# Fitting a minibinder to a phosphatase surface

The binder covers a surface made mostly of loops, with some neighboring helix, on a protein-tyrosine-phosphatase from Hyphomicrobiales. It is a helical minibinder of 79 residues.

Target sequence: MTAQPKTSILFVCLGNICRSPLAEGVFGHVLEEHGTRGGFLLDSAGTGGWHIGSPPDRRSIAVAARNGLDISGLRARKIMADDFHRFDIILGMDRANVADLQRIAPAPTRAKIHLYLDFAQGRASDVPDPYYGDAKDFENVYRMIRNASESLAGRLPDRAPAPESGQASSTM

Starting binder: SKLTREEMKHALAHLGNQSEQRAGPHLPRHDSLMKRILATDDDGELAALARDFVAVVEAIGGLSASEKKGIRKIKKSLQ

In silico complex, binder last:
Amino acid sequence: MTAQPKTSILFVCLGNICRSPLAEGVFGHVLEEHGTRGGFLLDSAGTGGWHIGSPPDRRSIAVAARNGLDISGLRARKIMADDFHRFDIILGMDRANVADLQRIAPAPTRAKIHLYLDFAQGRASDVPDPYYGDAKDFENVYRMIRNASESLAGRLPDRAPAPESGQASSTM
Amino acid sequence: SKLTREEMKHALAHLGNQSEQRAGPHLPRHDSLMKRILATDDDGELAALARDFVAVVEAIGGLSASEKKGIRKIKKSLQ
């Protein structure tokens, strides 16, 4: 068996502490449930630099933990110019994130940038920013991200990695 | 309940990031206030700057539901 090229996905919100690390963690978990995690390289970043080095917001950690996920090892970082070259798909959690990404992206890379719920589910809508909210707002964001992650996993097999057929025969 | 100094700075910075693209003619004051907010270690100065910054964001207009909630939370902490 030979390694396949991975599909690389970057999840982006404002601070990289509430929404995008949750999207990264939940999608990784959904892919593990489907047995397809190994085909993906996942990361998250923020359009702002206020939280660089911080773990996710305690409320995001808590909602993930209640649903069997540990995201506490993730660390916030700011999006970098190289991210637009490193990643195949760049998903802004809301329209403001997408606008920020479009503004800073080199022109040839702008086609990689999509609205998260639109790309995952065909819903031209935002994952709302829960920063000023309470536990209910974080629970709602988790549910939105979980549902979108299921849809995204189903959608992405149509973007199959490069075939293995030219490298080594399978011995099945 | 009351925000700590760092929580207040984070809340104000988040509000600033949300509103910056709409700032238009308000951008110089928006930027100037945010610089001072980040630099201060005086709770009284931070409170005054916070009130001024919220007023700038309100004057920009076009507030999202999240921004309105943030402004209410900040104002409550300043009382």

Every structure and outcome here reflects a computer model's view of the interface, not a laboratory measurement. Each design is made from, and compared with, the best one so far, called the template.

## The helices along W50 and Y132

How does a design with A11I, L15K and L38H stack up against the template on predicted binding? Far behind it. In the template, the backbones of binder A11 and L15 hydrogen-bond to target Y132, while binder L38 rests against target W50. The variant has no reliable placement on the target, and no single substitution can be blamed.

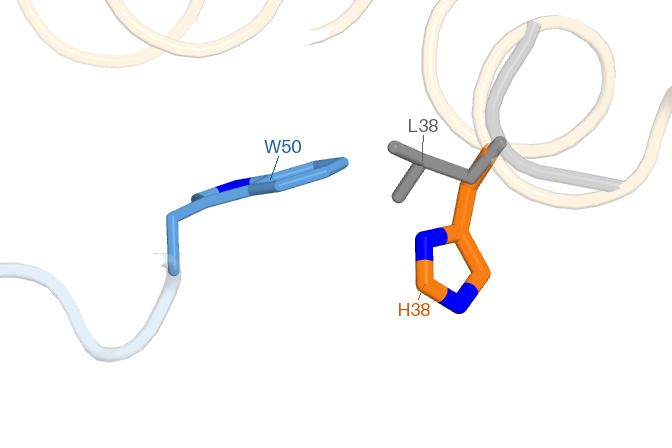
L38H overlaid on the template's pose near target W50, with the old side chain gray, the new one orange and target residues blue. The close-ups each come from a single predicted structure, whose polar contacts are dashed; the discussion ignores those that don't recur across predictions.

Is predicted binding impaired by D31N? Not at all; it is enhanced. D31, in helix 2, has no lasting target contact, whereas N31 lies against target W50. Binder E20 also gains a hydrogen bond to W50, although binder A11 and L15 lose theirs to target Y132. A neutral amide may sit more comfortably than a charge beside the ring. This becomes the template.

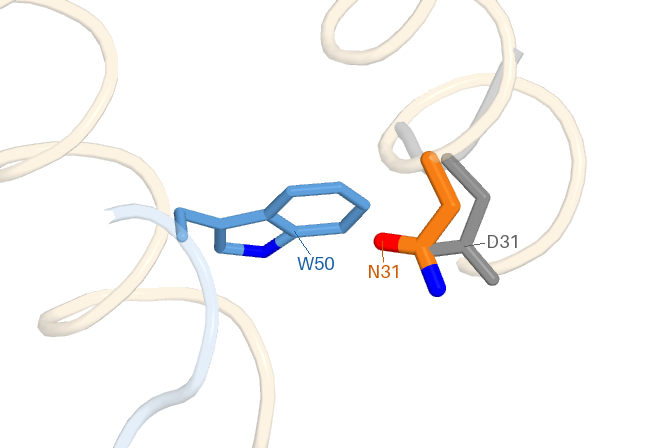
D31N beside target W50, with the old binder overlaid on the new pose.

In the model, does A13Q tighten or loosen the complex? It tightens it. Q13, in helix 1, only grazes target W50, where alanine sat against it, so local contacts do not explain the gain. The pose shifts: binder A11 and L15 regain their bonds to target Y132 and binder N17 bonds to W50, while binder H10 and A11 lose contacts around target H51 and Y131. A13Q is carried forward.

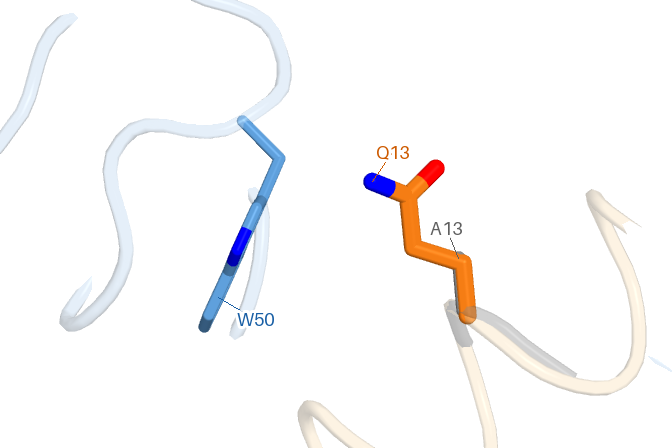
A13Q beside target W50, with the old binder overlaid on the new pose.

## Helix 1 from H51 to R103

Does N17F compromise predicted binding? Yes, it does. Both side chains lie against target L14 and W50, but phenylalanine gives up asparagine's hydrogen bond to W50. The site may need a polar group as well as a good fit.

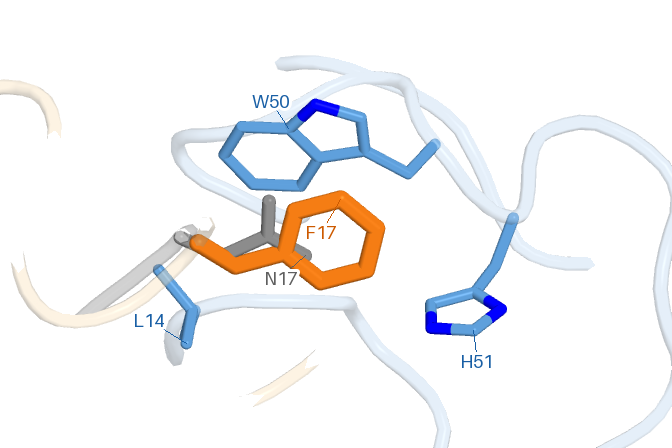
N17F among target L14, W50 and H51.

Are Q21H and G70N predicted to make the binder bind better? No, it is expected to bind far worse. In the template, binder Q21 leans on target R103 and hydrogen-bonds to it, and G70, in helix 4, just brushes target Y132. The model finds no convincing pose for the variant, and either substitution could be responsible.

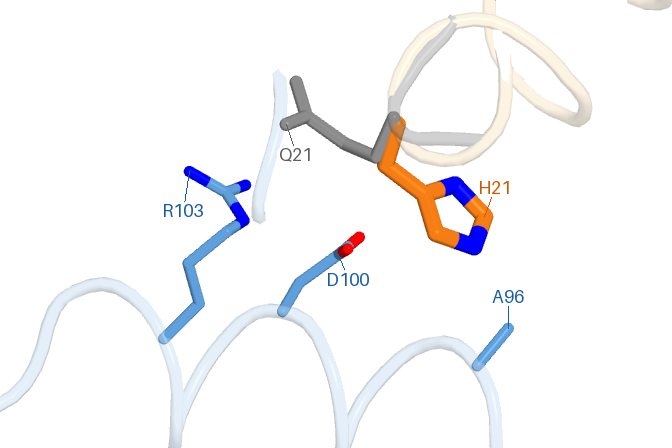
Q21H overlaid on the template's pose near target A96, D100 and R103.

Where does Q18R stand against the template on predicted binding? Far behind it. Binder Q18 hydrogen-bonds to target D129. Arginine contacts target L14 and forms salt bridges with target D94 and D129, but also comes close to the positive target R19. Repulsion, or the cost of burying a long charged side chain, may outweigh the bridges.

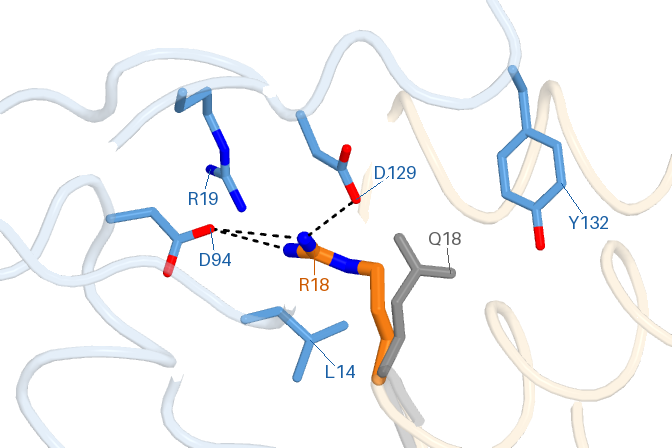
Q18R among target L14, R19, D94, D129 and Y132.

Is modelled binding impaired by Q18L? No, it is preserved. Leucine trades the hydrogen bond to target D129 for nonpolar contact with target L14. Binder S66 picks up a bond to D129 and binder H10 one to target Y131, while binder Q21 loses its bond to target R103. These exchanges appear to balance, and the template stays.

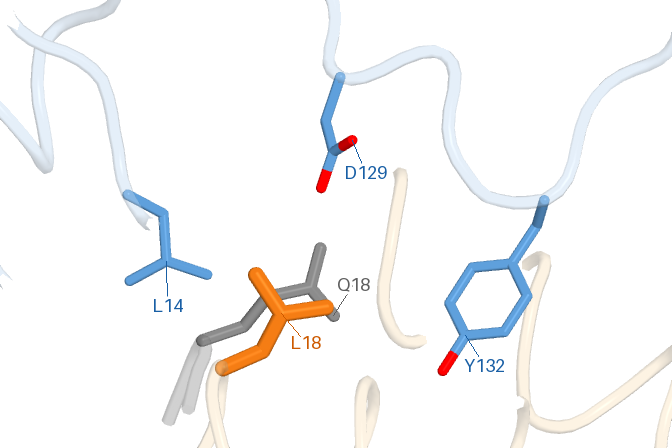
Q18L near target L14, D129 and Y132.

Does N17L tighten or loosen the modelled complex? It loosens it. Leucine touches target G48 as well as L14 and W50, and other helix 1 residues gain contacts, but the hydrogen bond from position 17 to W50 disappears. As with phenylalanine, nonpolar contact seems a poor replacement for it.

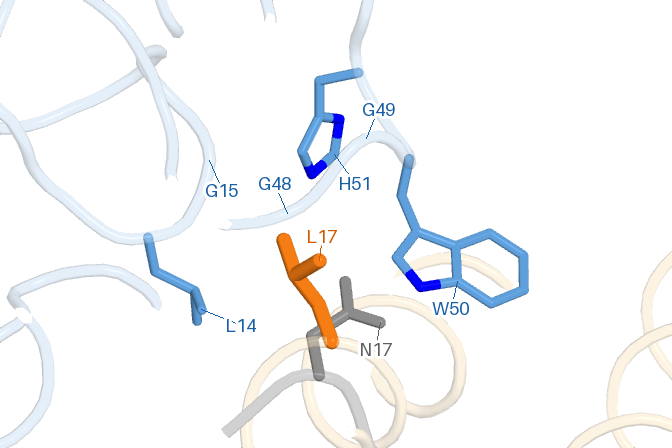
N17L near target L14, G48, G49 and W50.

Does H10F compromise predicted binding? Yes, severely. Binder H10 only skims target Y131, while phenylalanine presses against target W50, H51 and Y131. The added contacts do not explain the loss, though a bulky nonpolar ring may disturb how helix 1 sits.

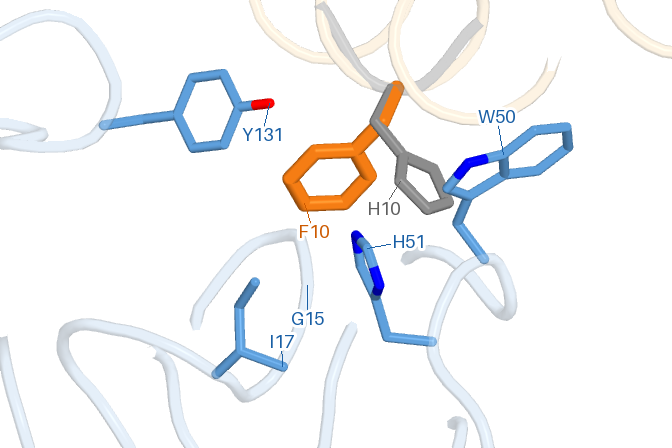
H10F near target W50, H51 and Y131, with the old binder overlaid on the new pose.

Do Q13A and Q18L together improve predicted binding? Yes, it goes up. The restored alanine nestles against target W50 and H51, and L18 meets target L14. Binder H10 gains backbone hydrogen bonds to target H51 and Y131, although binder N17 loses a bond to W50 and binder K69 its salt bridge with target D137. Q18L alone was level and A13Q helped earlier, so the benefit probably depends on the pairing. Both enter the template.

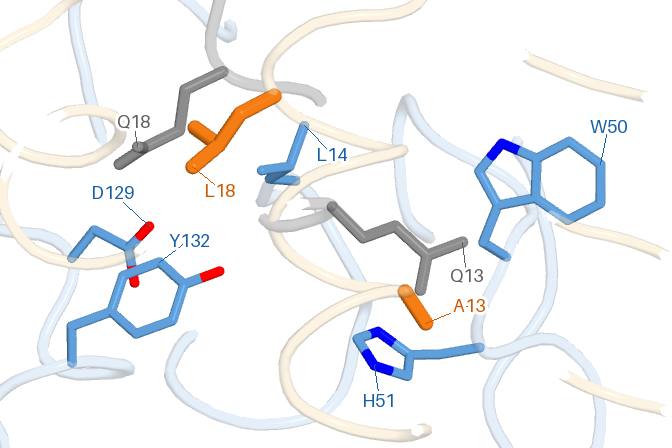
Q13A and Q18L near target L14, W50, H51, D129 and Y132.

## Around Y131 and Y132

How does a design with H10S, K35I and S66N stack up on predicted binding? Ahead of the template. Serine keeps histidine's hydrogen bonds to target Y131 but leaves target H51, which now bonds to binder H14 instead of resting against it and binder A13. I35 contacts target W50 as lysine did, without the charge. N66, like the serine it replaces, hardly reaches target D129 and Y132. No substitution can be credited alone, and all are carried forward.

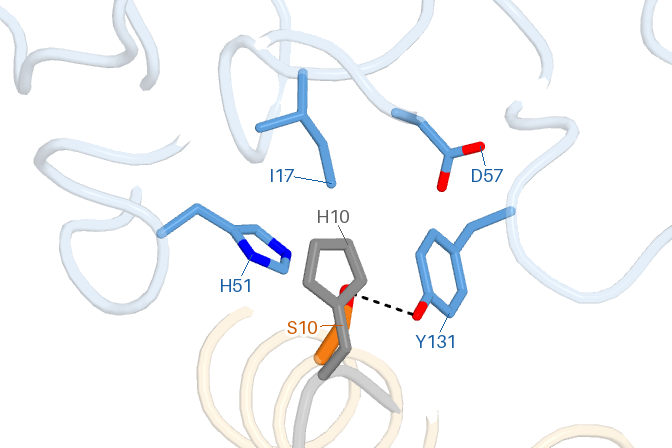
H10S near target I17, H51, D57 and Y131.

Is predicted binding impaired by K73N? No, it is preserved. K73, in helix 4, lies along target Y132 and hydrogen-bonds to its backbone, while the shorter asparagine scarcely reaches it. That contact seems dispensable, but the template keeps lysine.

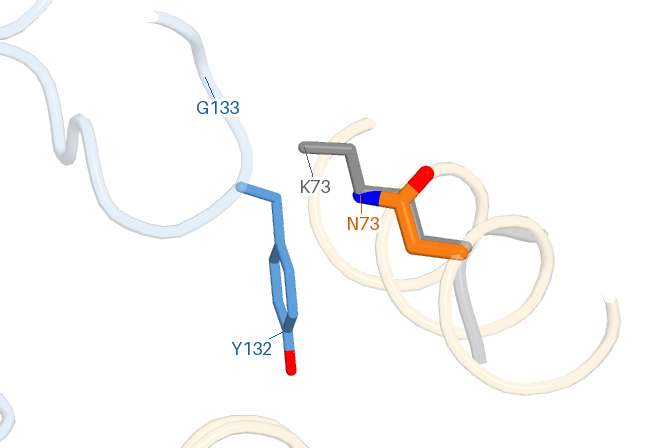
K73N beside target Y132 and G133.

In the model, do N17D, N66Q and K76R tighten or loosen the complex? Neither; it is about the same. In this template, binder N17 hydrogen-bonds to the backbone of target G49 and W50. Aspartate, similar in shape, does likewise and keeps the contacts with target L14, G48 and W50. The longer Q66 reaches target D129 and bonds to its backbone, while position 76 makes no consistent contact either way. The template stays.

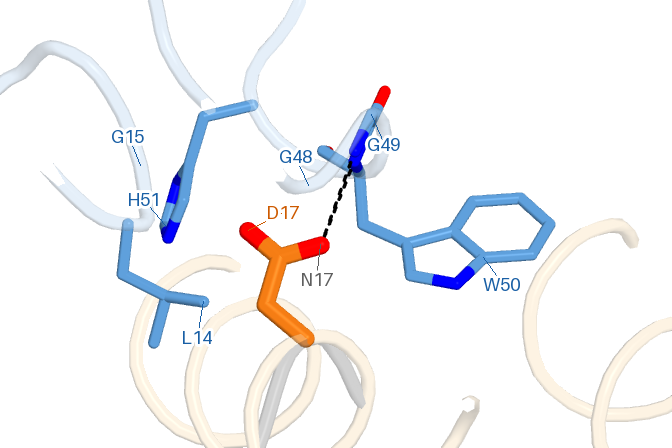
N17D near target L14, G48, G49 and W50.

## The flanks of W50 and Y132

Do S10N, N17F and L38M compromise predicted binding? Yes, severely. Binder N10 keeps a backbone bond to target Y131 but loses serine's side-chain bond. F17 cannot bond to the target's G49 and W50 backbone, and M38 drifts off W50. Binder E20 and N31 also lose W50, and binder H14 its bond to target H51, though binder K69 regains target D137. N17F hurt on its own earlier and probably contributes, but its share is unknown.

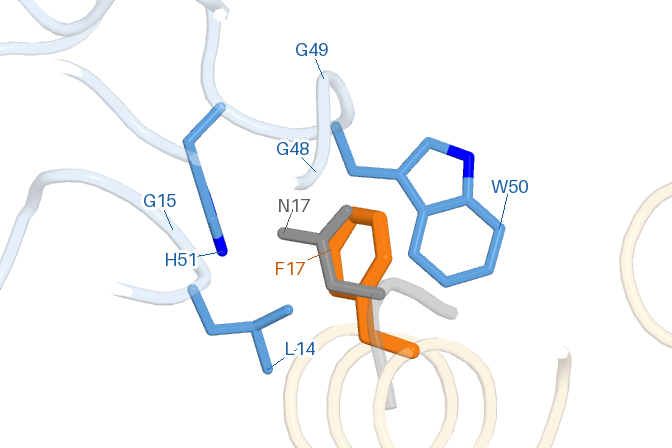
N17F near target L14, G48, G49, W50 and H51.

Are N66D and K69R predicted to improve binding? No, it stays about the same. Binder D66 brings a negative charge close to target D129, while R69 keeps lysine's contact with target Y132 and adds a bond to its backbone. The effects may cancel, or both may be small. Neither substitution is kept.

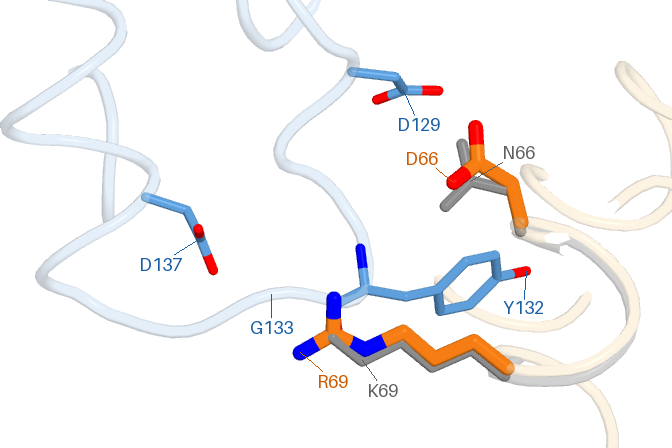
N66D and K69R near target D129, Y132, G133 and D137.

How does M34F compare with the template on predicted binding? It falls far behind. Both side chains touch target W50, but with phenylalanine in helix 2, binder I35 and L38 lose that contact while binder E20 gains it. The rigid ring probably displaces neighbors that flexible methionine accommodates.

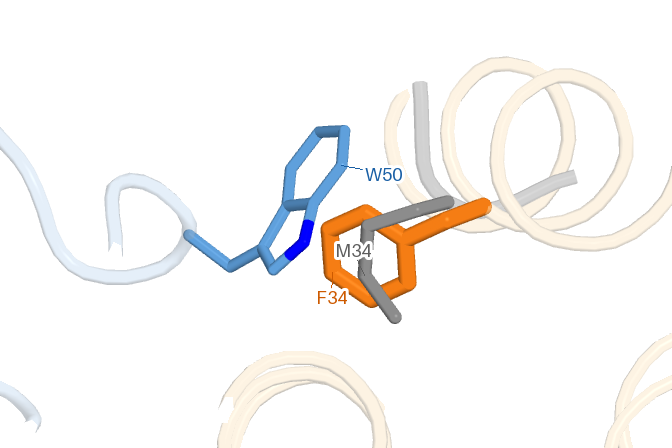
M34F beside target W50.

## What this target wants

The best design carries H10S, Q18L, D31N, K35I and S66N, with position 13 back at alanine. It is predicted to bind far better than the starting binder, with a confidently modelled interface.

Final binder: SKLTREEMKSALAHLGNLSEQRAGPHLPRHNSLMIRILATDDDGELAALARDFVAVVEAIGGLSANEKKGIRKIKKSLQ

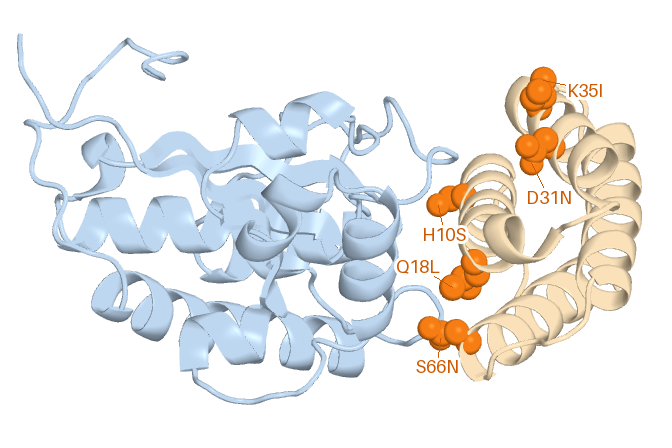
The final complex, with the target pale blue, the binder pale orange and side chains that differ from the start as orange spheres.

The predictions favor surrounding target W50 with uncharged side chains: binder A13, N31, flexible M34, and aliphatic I35 and L38, with E20 adding a hydrogen bond. Position 17 does best with a short polar side chain that can bond to the target's G49 and W50 backbone. Position 18 accepts glutamine or leucine, with leucine beside target L14 favored in combination with A13.

Helix 1 holds target Y131 and Y132 through small, polar S10, the backbones of A11 and L15, and H14, which also bonds to target H51 and D129. Binder E7 pairs with target R58 and binder Q21 with target R103, though neither is tested alone. Helix 4 appears more forgiving at positions 66, 69 and 73.

The predictions argue against phenylalanine at binder positions 10, 17 and 34, leucine at 17, and arginine at 18, where even new salt bridges accompany much weaker modelled binding.